Reshaping a minibinder for a VapC ribonuclease

The target was a PIN domain ribonuclease of the VapC toxin family, from Burkholderiales: MTALPAFVIDTNWLLDLWVFDDPHAQPVRAALESGQLRWLATPAMRDEFLRVLGYPAVAKRLQALARTPLAVLAEFESRVEWAPVAPRAPVRCADPDDQCFIDLALQQRATLLSKDKAVLACRKRLQALGIAVQPHWP

The starting design was a minibinder of 65 residues: HKELRELAKEIDKFTRKNRPKKILFRAFLYEGGEVDDQMKETFSPEQIELMHRYYNLEQEIKRQQ

Backbone model:
Amino acid sequence: MTALPAFVIDTNWLLDLWVFDDPHAQPVRAALESGQLRWLATPAMRDEFLRVLGYPAVAKRLQALARTPLAVLAEFESRVEWAPVAPRAPVRCADPDDQCFIDLALQQRATLLSKDKAVLACRKRLQALGIAVQPHWP
Amino acid sequence: HKELRELAKEIDKFTRKNRPKKILFRAFLYEGGEVDDQMKETFSPEQIELMHRYYNLEQEIKRQQ
């Protein structure tokens, strides 16, 4: 039995995908569009993304791109496979804003896509528990 | 690129653990080093100078590629 790989994607990567239009995000965009992965997120992560989309710096960028926070959020919601909030993992992230991504990745046995320094600092401990942490798409 | 890493370290001192500031710095870099009202309201002149130095060095390294 073969299942599609499951990924948890942190908020900074979402900004690269839809706000900053970073060229290095193109492989992740292609993977999402091909439907060859399961993107897992919780309702709390959606709420965090909406909050970040309202930050003045992000809102200014979206306005320049003729995009709205709600349109970006709708695209996020259309692609995500919803999961319940995960219990706190035994691996603690120094940045509390990123703990939830670690929690979900461990509970769901998903690969964590993150370039964040605090998350990458947990990489070895997560790998010991069988969870890959990747800064870029494989 | 040791100088760039040292500047990043200095900038981390006032952006680490503050997501709005980290994102504003990213936006500053993506906007070509533009200092707008959000930047002025958020960062001191000394902090903005560090960010400019980081941006300018990053651009200089890119040009040498």
């Amino acid at each position: 039995m073969t299942a599609l790989p499951a990924f948890v994607i942190d908020t900074n990567w979402l900004l690269d995908l839809w706000v900053f239009d970073d060229p290095h995000a193109q492989p992740v965009r292609a993977a999402l569009e091909s439907g060859q992965l399961r993107w897992l997120a919780t309702p709390a992560m959606r709420d965090e993304f909406l909050r970040v989309l309202g930050y003045p710096a992000v809102a200014k960028r979206l306005q320049a791109l003729a995009r709205t926070p709600l349109a970006v959020l709708a695209e996020f919601e259309s692609r995500v496979e919803w999961a319940p909030v995960a219990p706190r993992a035994p691996v603690r992230c120094a940045d509390p804003d990123d703990q939830c991504f670690i929690d979900l990745a461990l509970q769901q046995r998903a690969t964590l896509l993150s370039k964040d320094k605090a998350v990458l600092a947990c990489r070895k401990r997560l790998q010991a528990l069988g969870i890959a942490v990747q800064p870029h798409w494989p | 690129h040791k100088e760039l890493r040292e500047l990043a370290k200095e900038i981390d001192k006032f952006t680490r653990k503050n997501r709005p500031k980290k994102i504003l710095f990213r936006a500053f870099l993506y906007e070509g080093g533009e200092v707008d009202d959000q930047m002025k309201e958020t960062f001191s002149p000394e902090q903005i100078e560090l960010m400019h130095r980081y941006y300018n060095l990053e651009q200089e390294i890119k040009r040498q590629q």

The site on the target had an acidic cluster, made of Glu48, Asp95, Asp97 and Asp98, and a hydrophobic stretch that included Leu15, Phe20 and Tyr55. Two more acids, Asp16 and Asp22, lay near Phe20, while Lys60, Arg61 and Lys117 supplied positive charge. The binder met this surface mainly with its second helix.

All structures and outcomes here were computed, and none was measured in a binding experiment. Each step mutated the working design, meaning the best one so far, and was compared with it.

The first step put arginine in place of Tyr30, which rested against the target's Phe20 and hydrogen-bonded to its Asp22. The variant was expected to be a weaker binder and was set aside. It had no reliable bound model, but a long, positive side chain may have been awkward so near the target's Arg61.

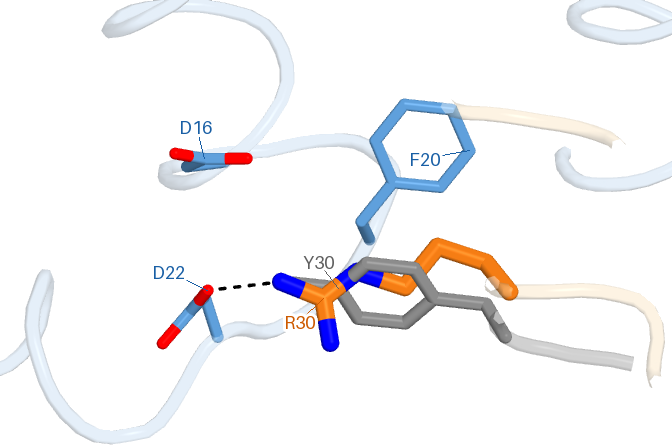
Arginine in place of Tyr30, with the old side chain in gray, the new one in orange and the target's Asp16, Phe20 and Asp22 in blue. Here and below, any dashes link polar atoms that lie close in one sampled model; only those that persist from model to model count as bonds in the text.

Next came leucine in place of Arg26, a second-helix residue that formed a salt bridge with the target's Asp16, hydrogen-bonded to Asn12 and lay against Phe20. A weaker binder was expected, and arginine stayed. The variant could not be placed with confidence. Leucine can cover an aromatic ring but cannot pair with an acid, which was the likely cost.

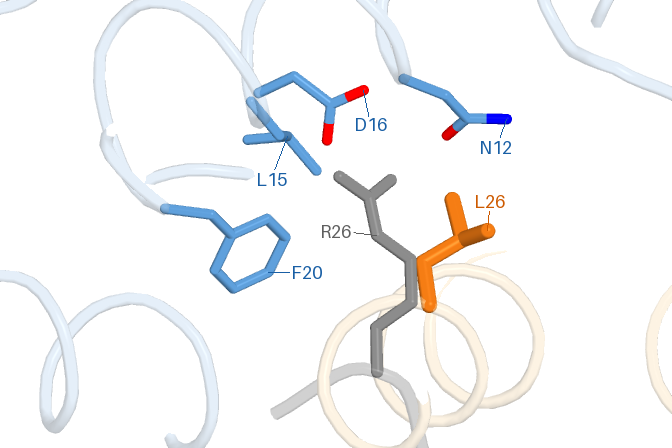
Leucine in place of Arg26, beside the target's Asn12, Leu15, Asp16 and Phe20.

The third step tried alanine in place of Tyr30, removing the side chain that touched the target's Phe20 and Asp22. This was expected to be a far stronger binder, and it became the working design. Ala30 tucked against the target's Phe20 and Arg61. Elsewhere, the binder's Arg19 gained contacts with Thr11, Glu48 and the backbone of Asp97, while some packing on the target's Tyr55 and Ala57 was lost. The small side chain may have let the whole helix settle differently, a gain worth more than tyrosine's hydrogen bond.

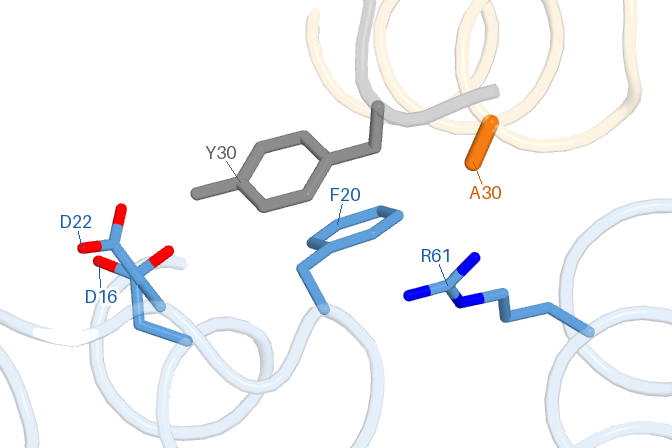
Alanine in place of Tyr30, near the target's Asp16, Phe20, Asp22 and Arg61.

Two mutations followed together: tyrosine in place of Lys17, a loop residue touching the target's Ala94, and arginine in place of Pro20, which only grazed the target's Tyr55 and Asp97. The pair was expected to make a stronger binder, and both were carried forward. Tyr17 reached Ala118 as well as Ala94, Arg20 lay against Tyr55, and the binder's Arg19 added a backbone hydrogen bond to the target's Asp95. Broader packing probably helped, though neither mutation could be credited alone.

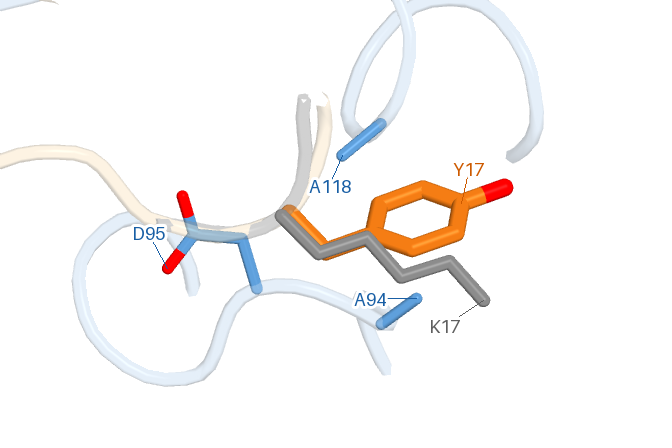
Tyrosine in place of Lys17, with the target's Ala94, Asp95 and Ala118.

In the first helix, lysine went in place of Arg16, which leaned on the target's Lys117. Expected binding was about the same, so the working design stood. Lys16 touched the same residue, suggesting that either long side chain could supply this contact.

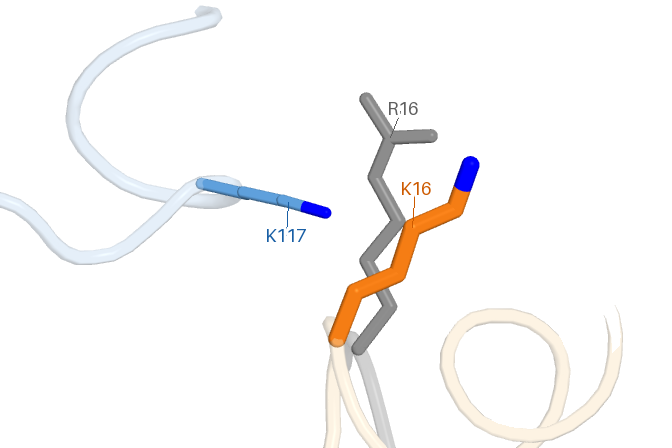
Lysine in place of Arg16, next to the target's Lys117.

The sixth step combined alanine in place of Leu24 with tyrosine in place of Arg26. The leucine had touched the target's Tyr55, and the arginine its Asp16 and Phe20. The result was expected to be a far weaker binder and was dropped. No dependable complex emerged, and the cause could have been the lost packing, the lost salt bridge or both.

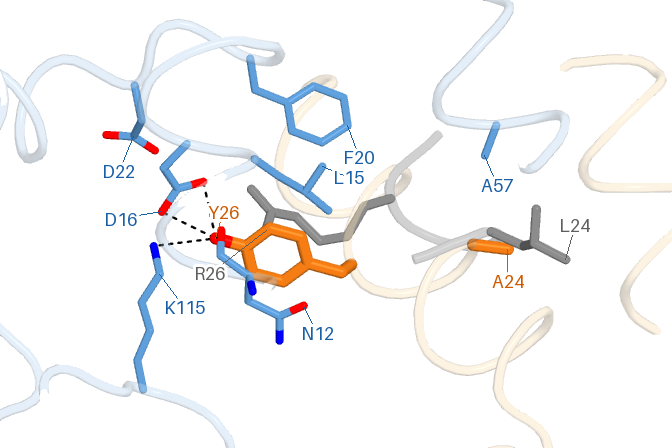
Tyrosine in place of Arg26 and alanine in place of Leu24, with target residues including Asp16, Phe20 and Ala57.

Another pair put aspartate in place of Arg19 and phenylalanine in place of Leu24. Arg19 had formed salt bridges with the target's Glu48 and Asp98, while Leu24 sat against its Tyr55. A far weaker binder was expected, and neither mutation was kept. The bound arrangement was uncertain, but a negative charge facing the acidic cluster would probably be repelled. The larger ring at position 24 may also have contributed.

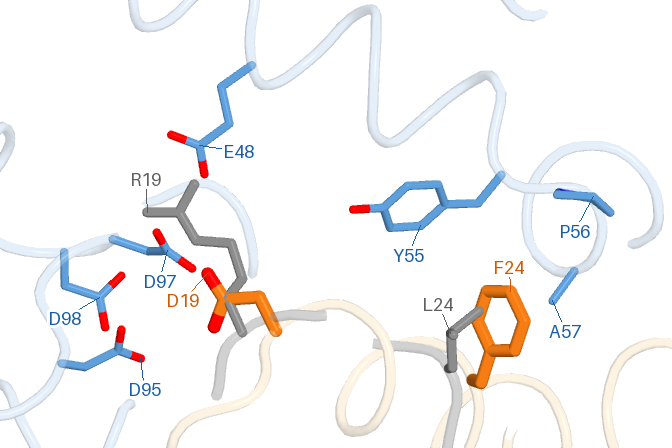
Aspartate in place of Arg19 and phenylalanine in place of Leu24, with target residues including Glu48, Tyr55, Asp97 and Asp98.

Glutamate in place of Arg19, at that same cluster, was then paired with asparagine in place of Gln38, a third-helix residue touching the target's Tyr55 and Pro56. This variant was also expected to be a far weaker binder and was discarded. It gave no trustworthy model of the complex. Glutamate reaches farther than aspartate but carries the same charge, so repulsion was again the likely explanation, with the share of Asn38 unknown.

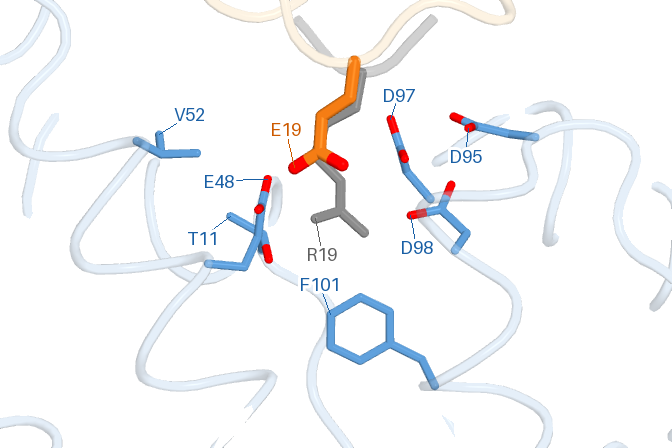
Glutamate in place of Arg19, among target residues including Glu48, Asp95, Asp97 and Asp98.

The ninth step made a single mutation, phenylalanine in place of Arg26, the partner of the target's Asp16 and Phe20. The expectation was a far weaker binder, so arginine remained. There were no reliable new contacts to inspect, but offering Phe20 an aromatic neighbor apparently could not make up for leaving Asp16 without its positive partner.

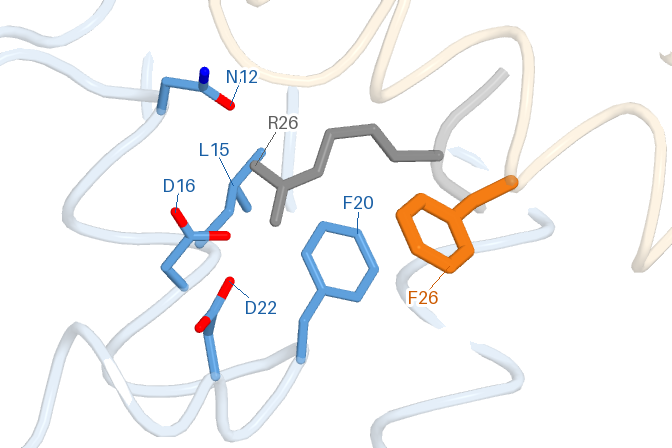
Phenylalanine in place of Arg26, near target residues including Asp16, Phe20 and Asp22.

Tryptophan was then tried in place of Leu24, which lay against the target's Tyr55. It was expected to give a far weaker binder and was not adopted. The binder found no convincing position on the target, perhaps because the double ring needed more room than the surface around Tyr55 allowed.

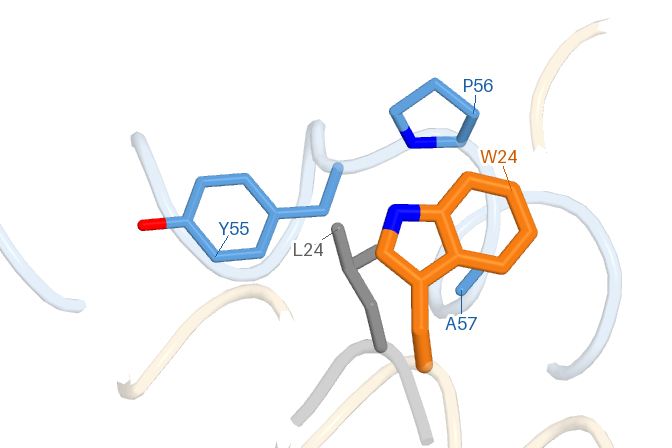
Tryptophan in place of Leu24, beside the target's Tyr55, Pro56 and Ala57.

The next step put glutamine in place of Asp12, which had a salt bridge to the target's Lys117, and tryptophan in place of Glu31, which touched the target's Arg61. Together they were expected to make a weaker binder, and the working design was unchanged. Gln12 held Lys117 by a hydrogen bond. Trp31 hydrogen-bonded to the backbone of the target's Ala57 and spread over Lys60, Arg61 and Ala64. Losing the salt bridge may have outweighed that added contact, or the tryptophan may itself have been a poor fit.

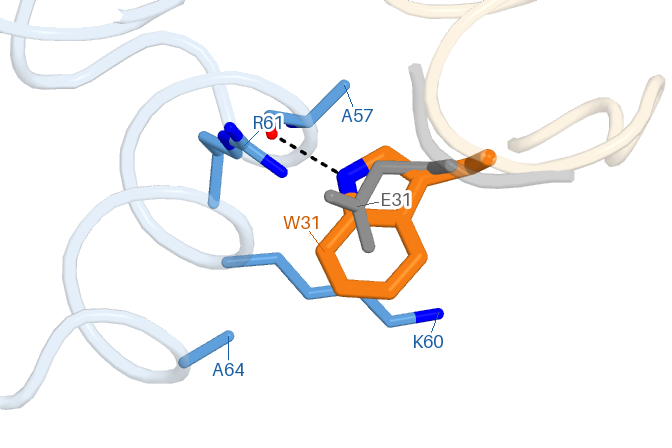
Tryptophan in place of Glu31, with the target's Ala57, Lys60, Arg61 and Ala64.

Phenylalanine in place of Arg26 returned in the twelfth step, now with asparagine in place of Asp36. The arginine had engaged the target's Asp16 and Phe20, whereas the aspartate, in a loop, only brushed its Pro56 and Ala57. A far weaker binder was expected, and both mutations were left behind. No clear binding mode appeared. Phe26 had done similar damage alone, so the result said little about Asn36 except that it offered no rescue.

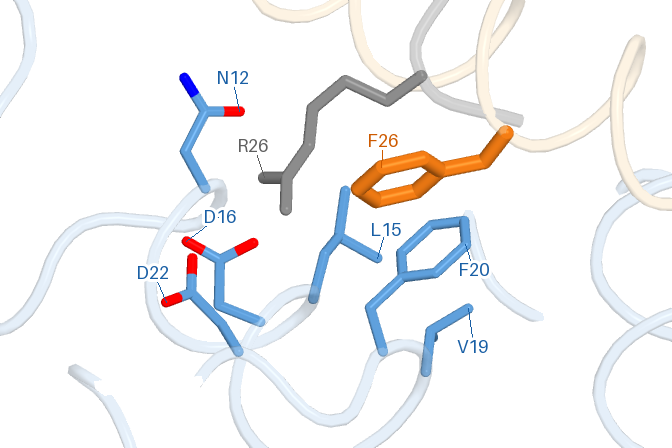
Phenylalanine in place of Arg26, with target residues including Leu15, Asp16, Val19 and Phe20.

Proline then went in place of Asp36, with its light touch on the target's Pro56 and Ala57. This variant was expected to be a far weaker binder and was dropped. It could not be positioned reliably, and the slight original contacts did not explain so large an effect. Proline restricts the backbone, so it may have distorted the binder's loop leading into the third helix.

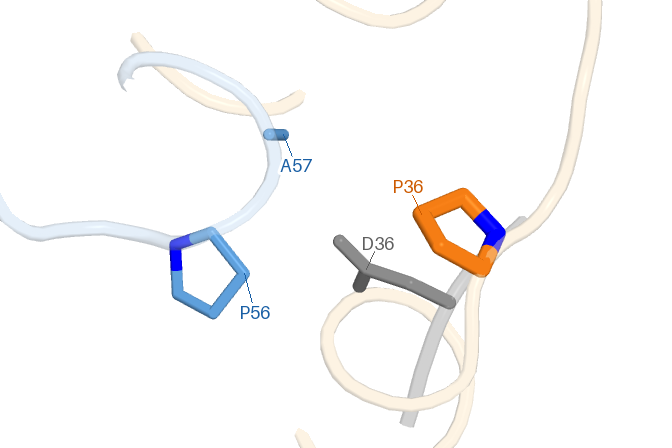
Proline in place of Asp36, near the target's Pro56 and Ala57.

The fourteenth step put lysine in place of both Arg19 and Arg26, the first paired with the target's Glu48 and Asp98 and the second with its Asp16. The variant was expected to be about as strong a binder as the working design, which kept its arginines. Both lysines preserved those salt bridges, and Lys26 still touched the target's Phe20, although it came close to the like charge of Lys115. Positive charge on a long side chain seemed to matter more than arginine's particular shape.

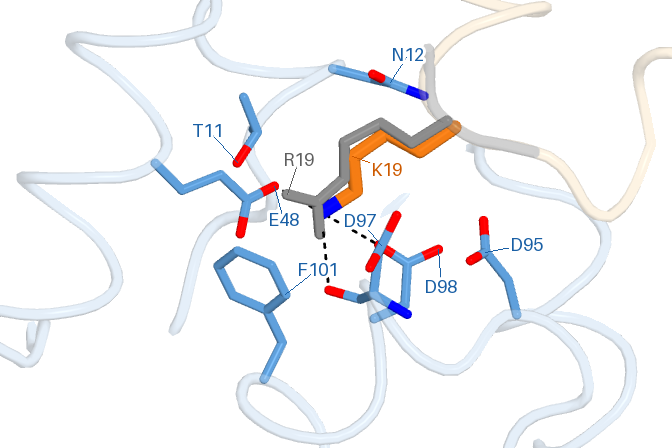
Lysine in place of Arg19, among target residues including Glu48, Asp95, Asp97 and Asp98.

Asparagine was next tried in place of Glu31, which sat late in the second helix against the target's Arg61. A stronger binder was expected, and the mutation joined the working design. Asn31 hydrogen-bonded to the backbone of the target's Ala57 and touched Lys60, while the binder's Gln38 lost contact with Pro56. A short, neutral amide may have suited this spot because it can donate a hydrogen bond, which charged glutamate cannot. Trp31 had also bonded to that backbone, but with far more bulk and alongside a second mutation.

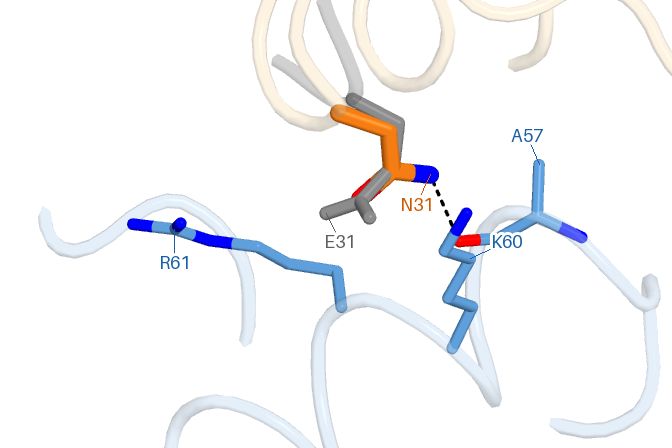
Asparagine in place of Glu31, with the target's Ala57, Lys60 and Arg61.

The sixteenth step put glutamate in place of Lys2, a first-helix residue with no lasting contact with the target. Expected binding was essentially unchanged, and lysine stayed. Glu2 made no consistent contact either, so the position was probably too remote for the charge reversal to matter.

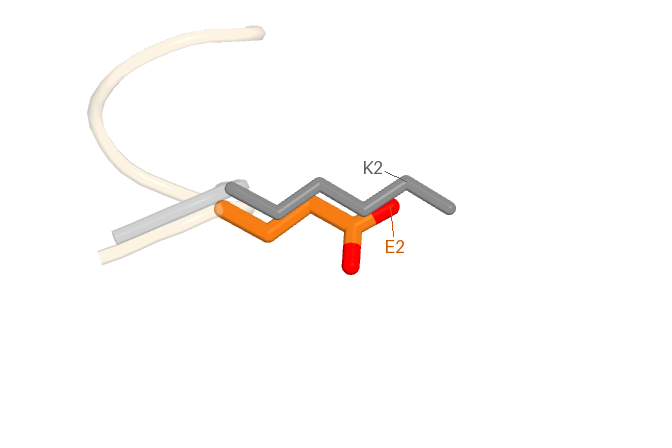
Glutamate in place of Lys2, with no target residue close enough to be drawn.

The best design overall carried tyrosine in place of Lys17, arginine in place of Pro20, alanine in place of Tyr30 and asparagine in place of Glu31: HKELRELAKEIDKFTRYNRRKKILFRAFLANGGEVDDQMKETFSPEQIELMHRYYNLEQEIKRQQ

It was expected to be a far stronger binder than the starting design, and its interface was modelled with confidence.

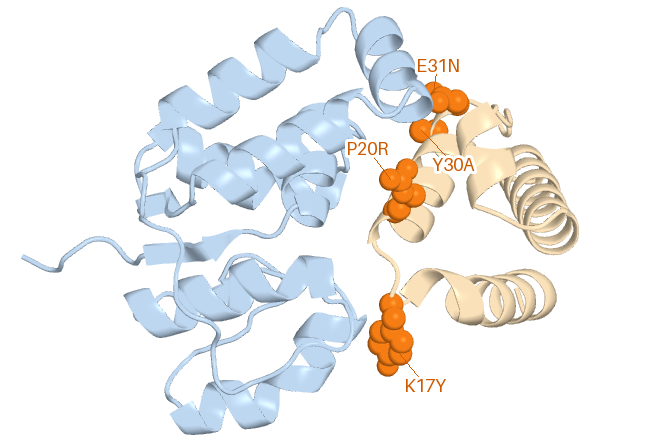
The whole final complex, with the target in pale blue, the binder in pale orange and the side chains that differ from the start as orange spheres.

Above all, the predictions favored long, positive side chains at binder positions 19 and 26, the first facing the target's Glu48 and Asp98 and the second its Asp16 and Asp22. Arginines and lysines served about equally. Around them, the binder's Arg20, Ile23, Leu24 and Ala27 covered the hydrophobic stretch, and its Asp12, Lys22 and Glu34 formed salt bridges with the target's Lys117, Asp116 and Lys60, respectively. The predictions also favored a small residue at position 30, a short amide at 31 and, as a pair, Tyr17 and Arg20. They argued against hydrophobic replacements at 26, tryptophan at 24, large side chains at 30 and proline at 36, as well as acids at 19, though those were only tried alongside other mutations.